Designing a minibinder for a TF-B3 domain protein

A phenylalanine, the last residue but one of the target chain shown, offers its aromatic ring at one end of the binding site. The target is a TF-B3 domain-containing protein from Saliceae, possibly just one domain of it.

Target sequence: MEFELVNKKLTRTDIKSCLVYPTGNLRHFQMVQGQNPISLAARDPTGRVWEFKLCTRNRGRYWKPVIRGDWLKYVRKNGLKVNDSIILTKVEDAENGVSYNIRVEPNLELAIYSHFS

Starting binder, 82 residues: SEAEIRRLKEQIYQLTQKEIPVLAYMIRLQKQAKKAEASGKSSKGIKAKIARLKKDFFRDLAELRKLYRQLRQAKAELAAAQ

Backbone model:
């Protein structure tokens, strides 16, 4: 079974700092004391694995969840820009366990406009 | 339905993957046209090819917009049925 954890257009904050994670999709993780950050080993279409960290603040103040770890390395390697999209998914298999996939959907409209206006 | 949503997502993915190398090729052709002009050579044939590829590329962009509209509608219909 495959679940979309993130499917969003990237903002400047996402590109410059950390990937803002949709709070409602925390339901896909069991939040256990001592498991913050949660490690996500996400595979891209080339087979490369990226070590992401899903971080929530639990020192008595609410924080919106974010993805850190290899995130900015992933941004740089893929040349991600504001308004490109990324899709991060969780796959659950009863026999094979949990795996994660990440891919880019570039904004083709903005790309062609920037080169051929 | 969930099956329609999956189908639309796959179509968007495939069309996007088709057009990535086309855009890269048009960019290379544009560089070739500029190099020809800098050497005092004609770029007319190269520019004609770019224009044809651009027309097809924009047609596929219009199809992508249609697919995204259909996906939004399919998601809304699924949410309303729940």
């Amino acid at each position: 079974m495959e679940f979309e954890l993130v499917n969003k257009k990237l903002t400047r904050t996402d590109i410059k700092s950390c990937l803002v994670y949709p709070t409602g999709n925390l339901r896909h993780f069991q939040m256990v004391q001592g498991q913050n950050p949660i490690s996500l080993a996400a595979r891209d279409p080339t087979g490369r694995v990226w070590e992401f960290k899903l971080c929530t603040r639990n020192r008595g103040r609410y924080w919106k969840p974010v993805i850190r770890g290899d995130w900015l390395k992933y941004v740089r390697k893929n040349g991600l820009k504001v308004n490109d999209s990324i899709i991060l998914t969780k796959v659950e298999d009863a026999e094979n366990g949990v795996s994660y996939n990440i891919r880019v959907e570039p904004n083709l409209e903005l790309a062609i406009y920037s080169h051929f206006s | 339905s969930e099956a329609e949503i999956r189908r639309l997502k796959e179509q968007i993915y495939q069309l996007t993957q088709k057009e990535i190398p086309v855009l890269a090729y048009m960019i290379r052709l544009q560089k070739q046209a500029k190099k020809a002009e800098a050497s005092g050579k004609s770029s007319k044939g190269i520019k004609a090819k770019i224009a044809r590829l651009k027309k097809d590329f924009f047609r596929d962009l219009a199809e992508l917009r249609k697919l995204y509209r259909q996906l939004r509608q399919a998601k809304a219909e699924l949410a309303a049925a729940q």

All structures and binding effects here are computed, and only experiments could confirm them.

That phenylalanine, Phe116, belongs to a helical stretch of the target that includes Leu108, Glu109, Ile112, Tyr113 and His115. The site continues over Pro106 in a loop to Glu2, Glu4, Arg103 and Glu105 in strands. Two binder helices lie against this surface. Each step changes binder residues in the best design so far and is judged against that design.

Problem 1. Good or bad for predicted binding: lysine in place of Gln30, methionine in place of Lys54 and histidine in place of Tyr68?

Solution. Good, and all three are carried forward. On the first helix, Lys30 keeps the hydrogen bond to the target's His115 backbone and the contact with Phe116. On the second, His68 keeps the hydrogen bond to target Glu105, while Met54 reaches Ile112 as well as Phe116. Methionine plausibly suits that oily patch better than lysine, though its effect is not isolated.

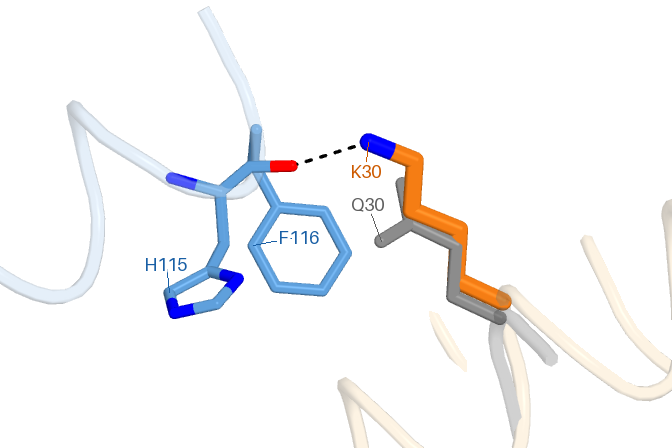
Lysine (orange, new) in place of Gln30 (gray, old), with target His115 and Phe116 (blue). Throughout, dashed lines are the polar contacts of just the one model drawn; the description keeps to bonds found in a majority of the models.

Problem 2. True or false: isoleucine in place of Thr16, methionine in place of Phe57 and lysine in place of His68 alter predicted binding very little.

Solution. True, and they are not kept. Position 16, on the first helix, shifts from target Pro106 to Glu105. On the second, Met57 still meets target Ile112, and Lys68 turns the hydrogen bond with Glu105 into a salt bridge. Packing lost elsewhere may offset any gain.

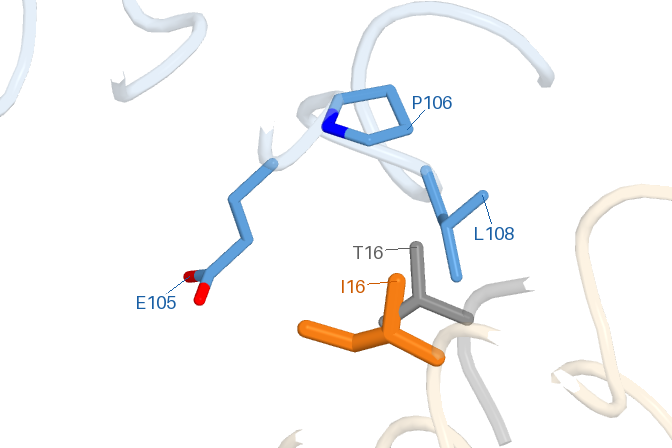
Isoleucine in place of Thr16, with target Glu105, Pro106 and Leu108.

Problem 3. How do serine in place of Met26 and leucine in place of Ile27 look for binding?

Solution. Poor; predicted binding deteriorates sharply. Both original residues press on target Phe116 from the first helix. Ser26 instead hydrogen-bonds to His115, Leu27 retains only His115, and the binder's Lys30 also leaves the ring. Uncovering Phe116 probably costs more than the new contacts repay.

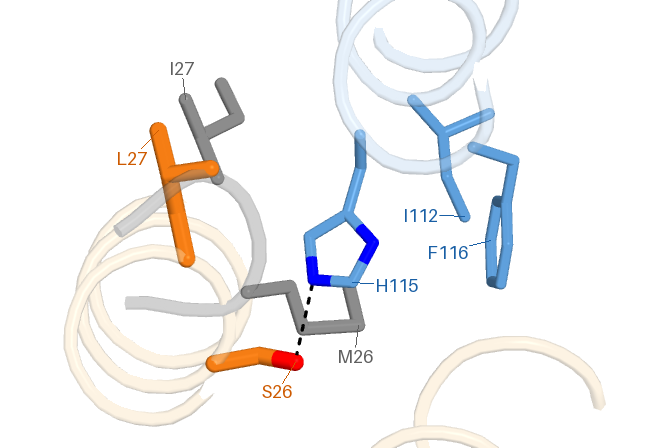
Serine in place of Met26 and leucine in place of Ile27, with target Ile112, His115 and Phe116.

Problem 4. Good or bad for modelled binding: tryptophan in place of Met26, methionine in place of Lys30 and leucine in place of Phe57?

Solution. Very bad. The original residues cover the target's Ile112, His115 and Phe116, but the variant cannot be placed reliably. Tryptophan may be too bulky beside Phe116, although there are no trustworthy contacts to show it.

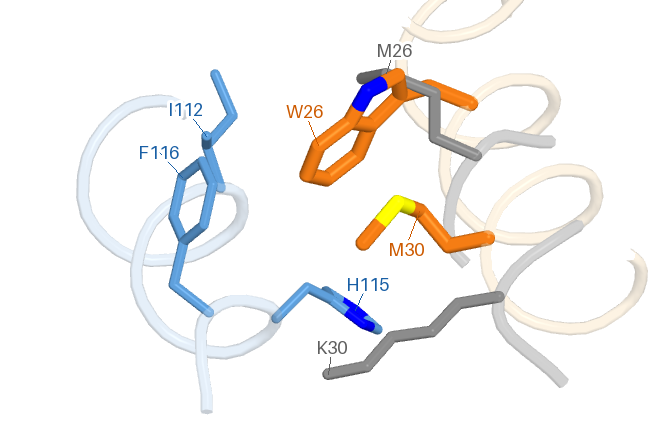
Tryptophan in place of Met26 and methionine in place of Lys30, with target Ile112, His115 and Phe116.

Problem 5. True or false: phenylalanine in place of Glu19 and glutamine in place of both Met54 and Leu61 make little difference to binding.

Solution. False; computed binding deteriorates greatly, and no dependable arrangement emerges. Glu19, on the first helix, only grazes target Leu108, whereas Met54 rests on Ile112 and Phe116, and Leu61 on Leu108 and Glu109. Polar glutamines are probably poor substitutes on this largely hydrophobic surface.

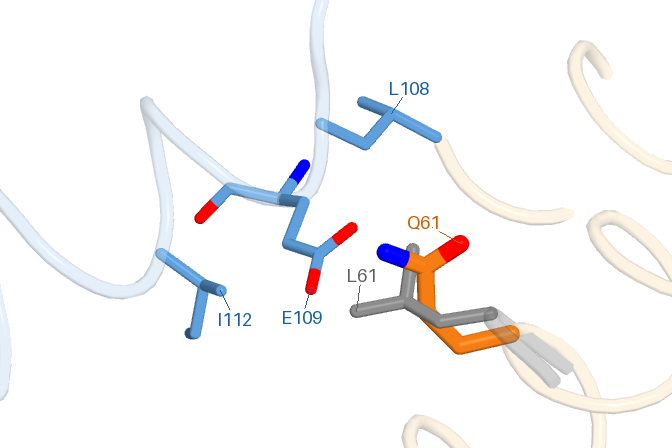
Glutamine in place of Leu61, overlaid on the earlier design's pose, with target Leu108, Glu109 and Ile112.

Problem 6. How do asparagine in place of Ile27 and methionine in place of Phe58 look for binding?

Solution. Poor; binding is expected to weaken. Asn27 holds on to target His115 but gives up Phe116. On the second helix, Phe58 lies against target Ile112 and Tyr113, while Met58 finds no lasting partner. Either loss of packing could explain the decline.

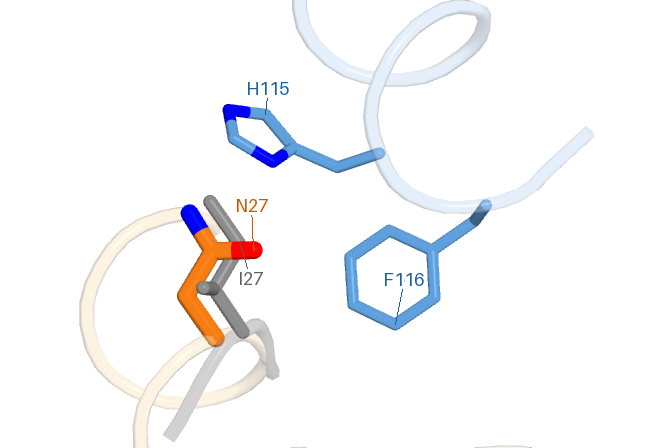
Asparagine in place of Ile27, with target His115 and Phe116.

Problem 7. Good or bad for predicted binding: glutamate in place of Leu23 and phenylalanine in place of Ile50?

Solution. Bad, by a wide margin. Leu23 on the first helix sits against target Ile112, and Ile50 on the second just brushes Phe116. The variant's position is uncertain. Burying a charge against isoleucine is a likely penalty, though the larger residue at 50 may contribute.

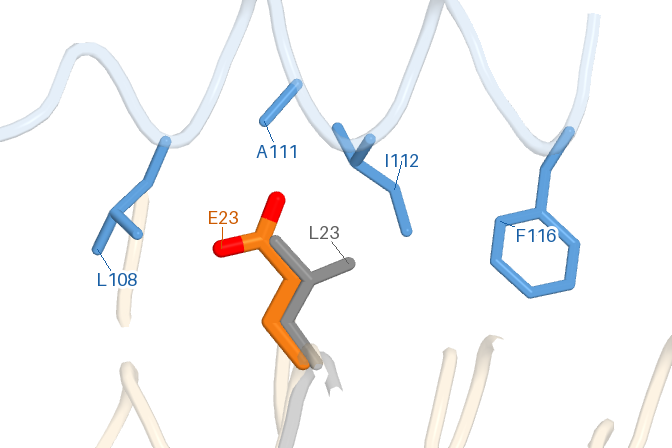
Glutamate in place of Leu23, overlaid on the earlier design's pose, with target Leu108, Ala111, Ile112 and Phe116.

Problem 8. True or false: binding hardly shifts with glutamate in place of Met26, tryptophan in place of Phe58 and methionine in place of Leu61.

Solution. False; predicted binding falls steeply. The original side chains line the target's helical stretch from Leu108 to Phe116, and their replacements yield no convincing complex. A charge beside Phe116 and extra bulk beside Ile112 are both possible causes.

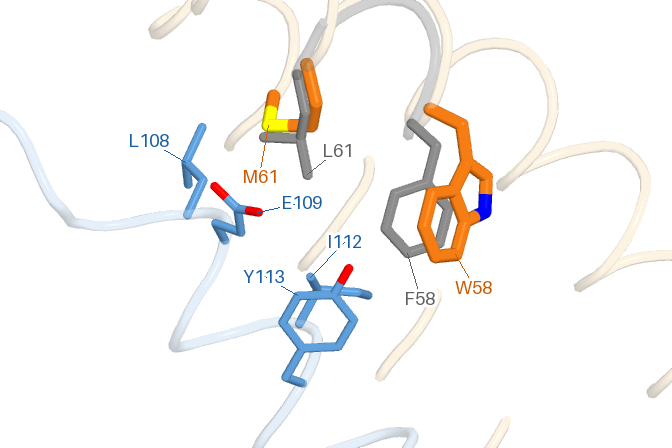
Tryptophan in place of Phe58 and methionine in place of Leu61, overlaid on the earlier design's pose, with target Leu108, Glu109, Ile112 and Tyr113.

Problem 9. How do isoleucine in place of Lys9 and proline in place of Lys30 look for binding?

Solution. Very poor; modelled binding deteriorates severely. Lys9 forms a salt bridge with target Glu4, and Lys30 engages His115 and Phe116; where their replacements sit is unresolved. Proline lacks the backbone hydrogen that helices rely on, so it may distort the first helix.

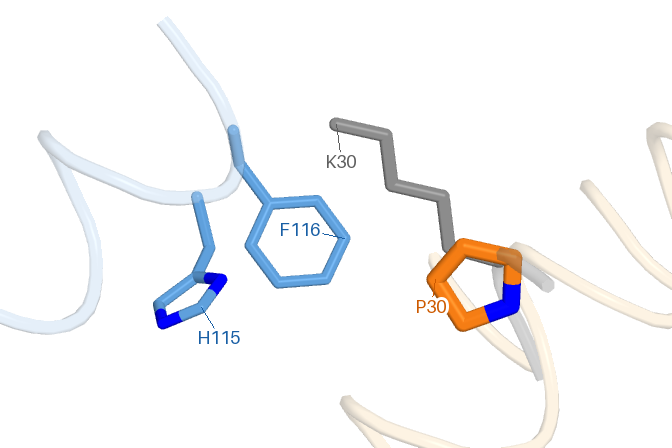
Proline in place of Lys30, overlaid on the earlier design's pose, with target His115 and Phe116.

Problem 10. Good or bad for computed binding: histidine in place of Lys30 and arginine in place of Met54?

Solution. Bad. His30 still touches target Phe116 but loses the hydrogen bond to the His115 backbone. Arg54 abandons Ile112 and Phe116, consistent with that patch preferring an uncharged, oily partner. Either change could be responsible.

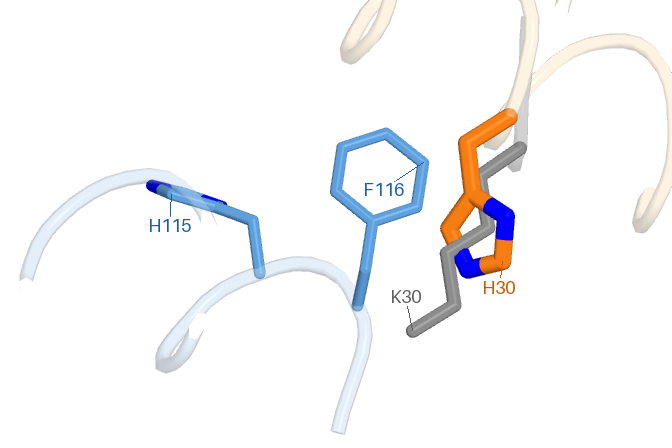
Histidine in place of Lys30, with target His115 and Phe116.

Problem 11. True or false: tryptophan in place of Leu61, histidine in place of Arg65 and serine in place of His68 leave binding much as it is.

Solution. False; predicted binding is far worse. The original second-helix residues supply, respectively, packing against target Leu108 and Glu109, a salt bridge to Glu109 and a hydrogen bond to Glu105. The variant has no reliable fit. Tryptophan may crowd the surface, while the shorter histidine and serine may miss the glutamates.

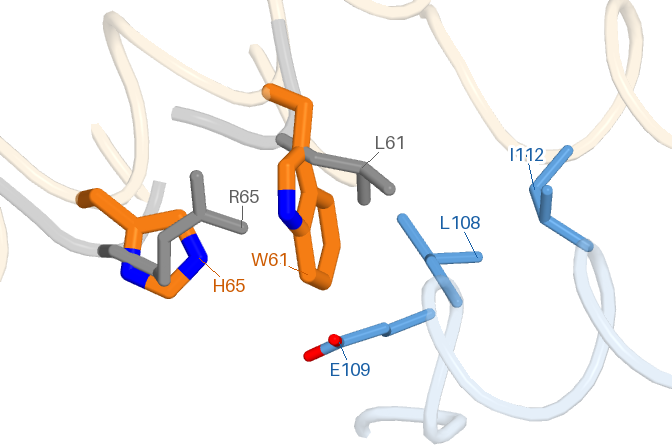
Tryptophan in place of Leu61 and histidine in place of Arg65, with target Leu108, Glu109 and Ile112.

Problem 12. How do glutamate in place of Lys9, leucine in place of Phe57 and lysine in place of His68 look for binding?

Solution. Poor; computed binding declines. Position 9 trades its salt bridge for a negative charge near the target's Glu2 and Glu4, which probably repel it. Leu57 still meets target Ile112 and Lys68 pairs with Glu105, but the binder's Phe58 loses Tyr113, which may also matter.

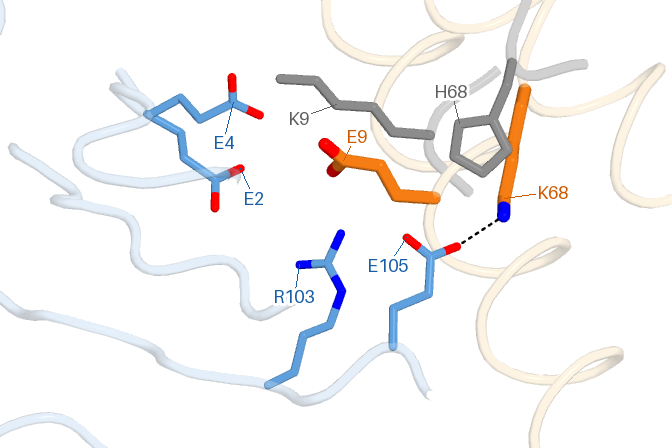
Glutamate in place of Lys9 and lysine in place of His68, with target Glu2, Glu4, Arg103 and Glu105.

Problem 13. Good or bad for predicted binding: serine in place of Lys9 and aspartate in place of Glu10?

Solution. Good, and both first-helix changes join the best design so far. Ser9 gives up the salt bridge with target Glu4 and only skims Arg103. Position 10 has no stable contact before or after. The contacts do not explain the gain, but that salt bridge appears dispensable.

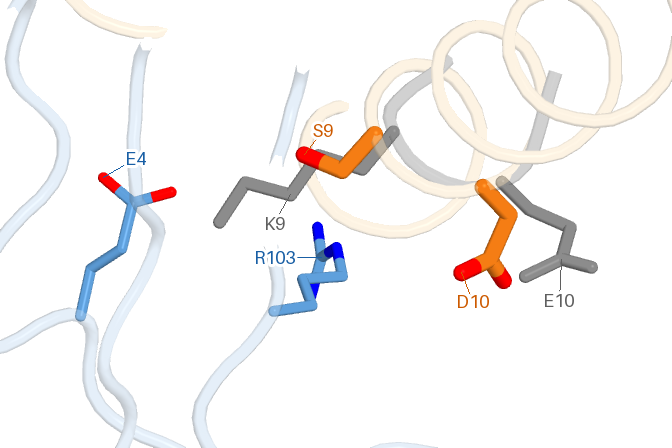
Serine in place of Lys9 and aspartate in place of Glu10, with target Glu4 and Arg103.

Problem 14. True or false: tryptophan in place of both Met26 and Ile50 has little effect on binding.

Solution. False; modelled binding deteriorates sharply. Trp26 extends beyond target Phe116 to Ile112 and His115, while Trp50 loses a faint contact with Phe116. The binder's Ile27 and Lys30 also come off Phe116, and its Phe58 off Tyr113. The large rings seem to displace their neighbours, outweighing new contacts with the target's strands.

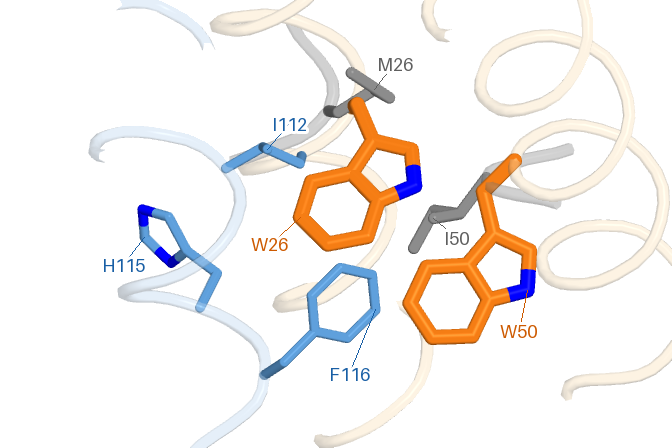
Tryptophan in place of Met26 and Ile50, with target Ile112, His115 and Phe116.

Problem 15. How do arginine in place of the binder's Glu2 and alanine in place of Lys31 look for binding?

Solution. Unremarkable, with predicted binding about the same, so neither is kept. Both first-helix positions begin without a lasting target contact. Arg2 now reaches target Met1, apparently to little benefit, and Ala31 remains unengaged.

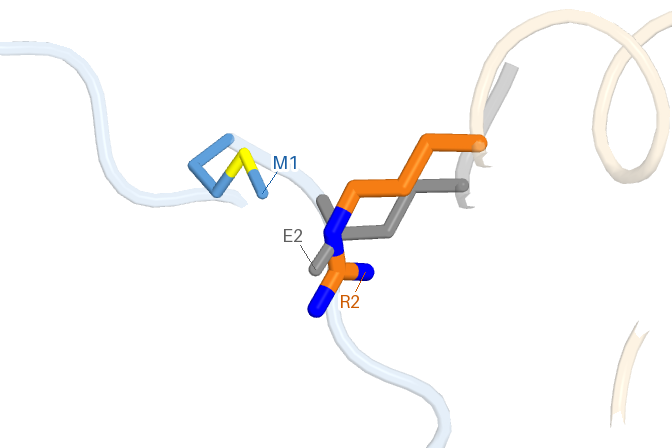
Arginine in place of binder Glu2, with target Met1.

Problem 16. Good or bad for expected binding: arginine in place of the binder's Glu2, methionine in place of Gln17 and alanine in place of Lys35?

Solution. Bad. Arg2 gains the target's Met1 and Phe3, while positions 17 and 35, also on the first helix, make no consistent contact before or after. The binder's Thr16 moves from target Pro106 to Leu108, but the contacts offer no clear explanation.

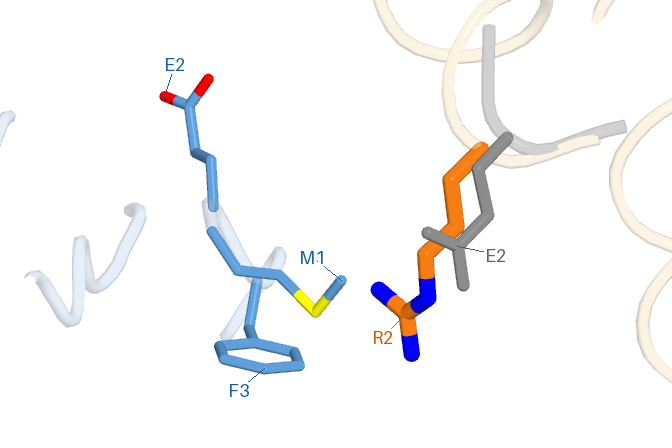
Arginine in place of binder Glu2, with target Met1, Glu2 and Phe3.

The best design overall comes from step 13. It carries Ser9, Asp10, Lys30, Met54 and His68, has a confidently modelled interface, and is predicted to bind far better than the start.

Final sequence: SEAEIRRLSDQIYQLTQKEIPVLAYMIRLKKQAKKAEASGKSSKGIKAKIARLMKDFFRDLAELRKLHRQLRQAKAELAAAQ

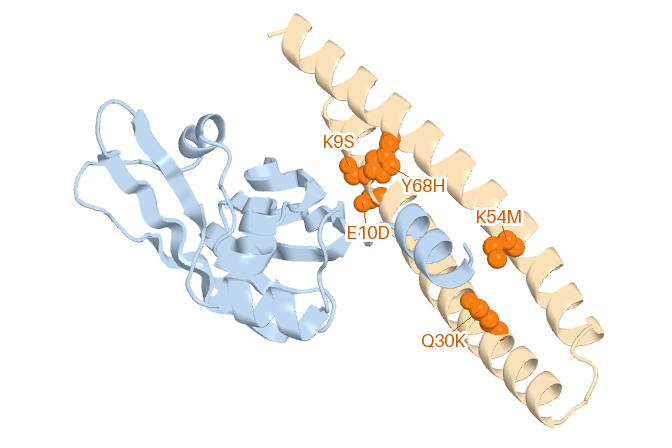
The final complex, with the target pale blue, the binder pale orange and side chains that differ from the start as orange spheres.

The predictions favor a closely fitted hydrophobic face against the target's helical stretch. Binder Met26, Ile27 and Met54 surround target Phe116; binder Leu23, Met54, Phe57 and Phe58 cover Ile112, with Phe58 also reaching Tyr113; and binder Leu61 meets Leu108. Farther along, binder Thr16 and Ile20 rest on target Pro106, and Tyr13 on Arg103.

Around that face, the favored design has hydrogen-bond donors and positive charges: binder Lys30 for the target's His115 backbone, His68 for Glu105, Arg65 for Glu109, Arg6 for Glu2 and Lys75 for Glu4. A small serine serves at 9 when paired with aspartate at 10.

Because the changes come in groups, advice on single positions is an inference. The predictions lean against polar or charged side chains at binder positions 23, 26, 27, 54 and 61, larger rings at 26, 50, 58 and 61, proline within a helix, and a negative charge at 9. Above all, they favor keeping the target's Ile112 and Phe116 covered without crowding them.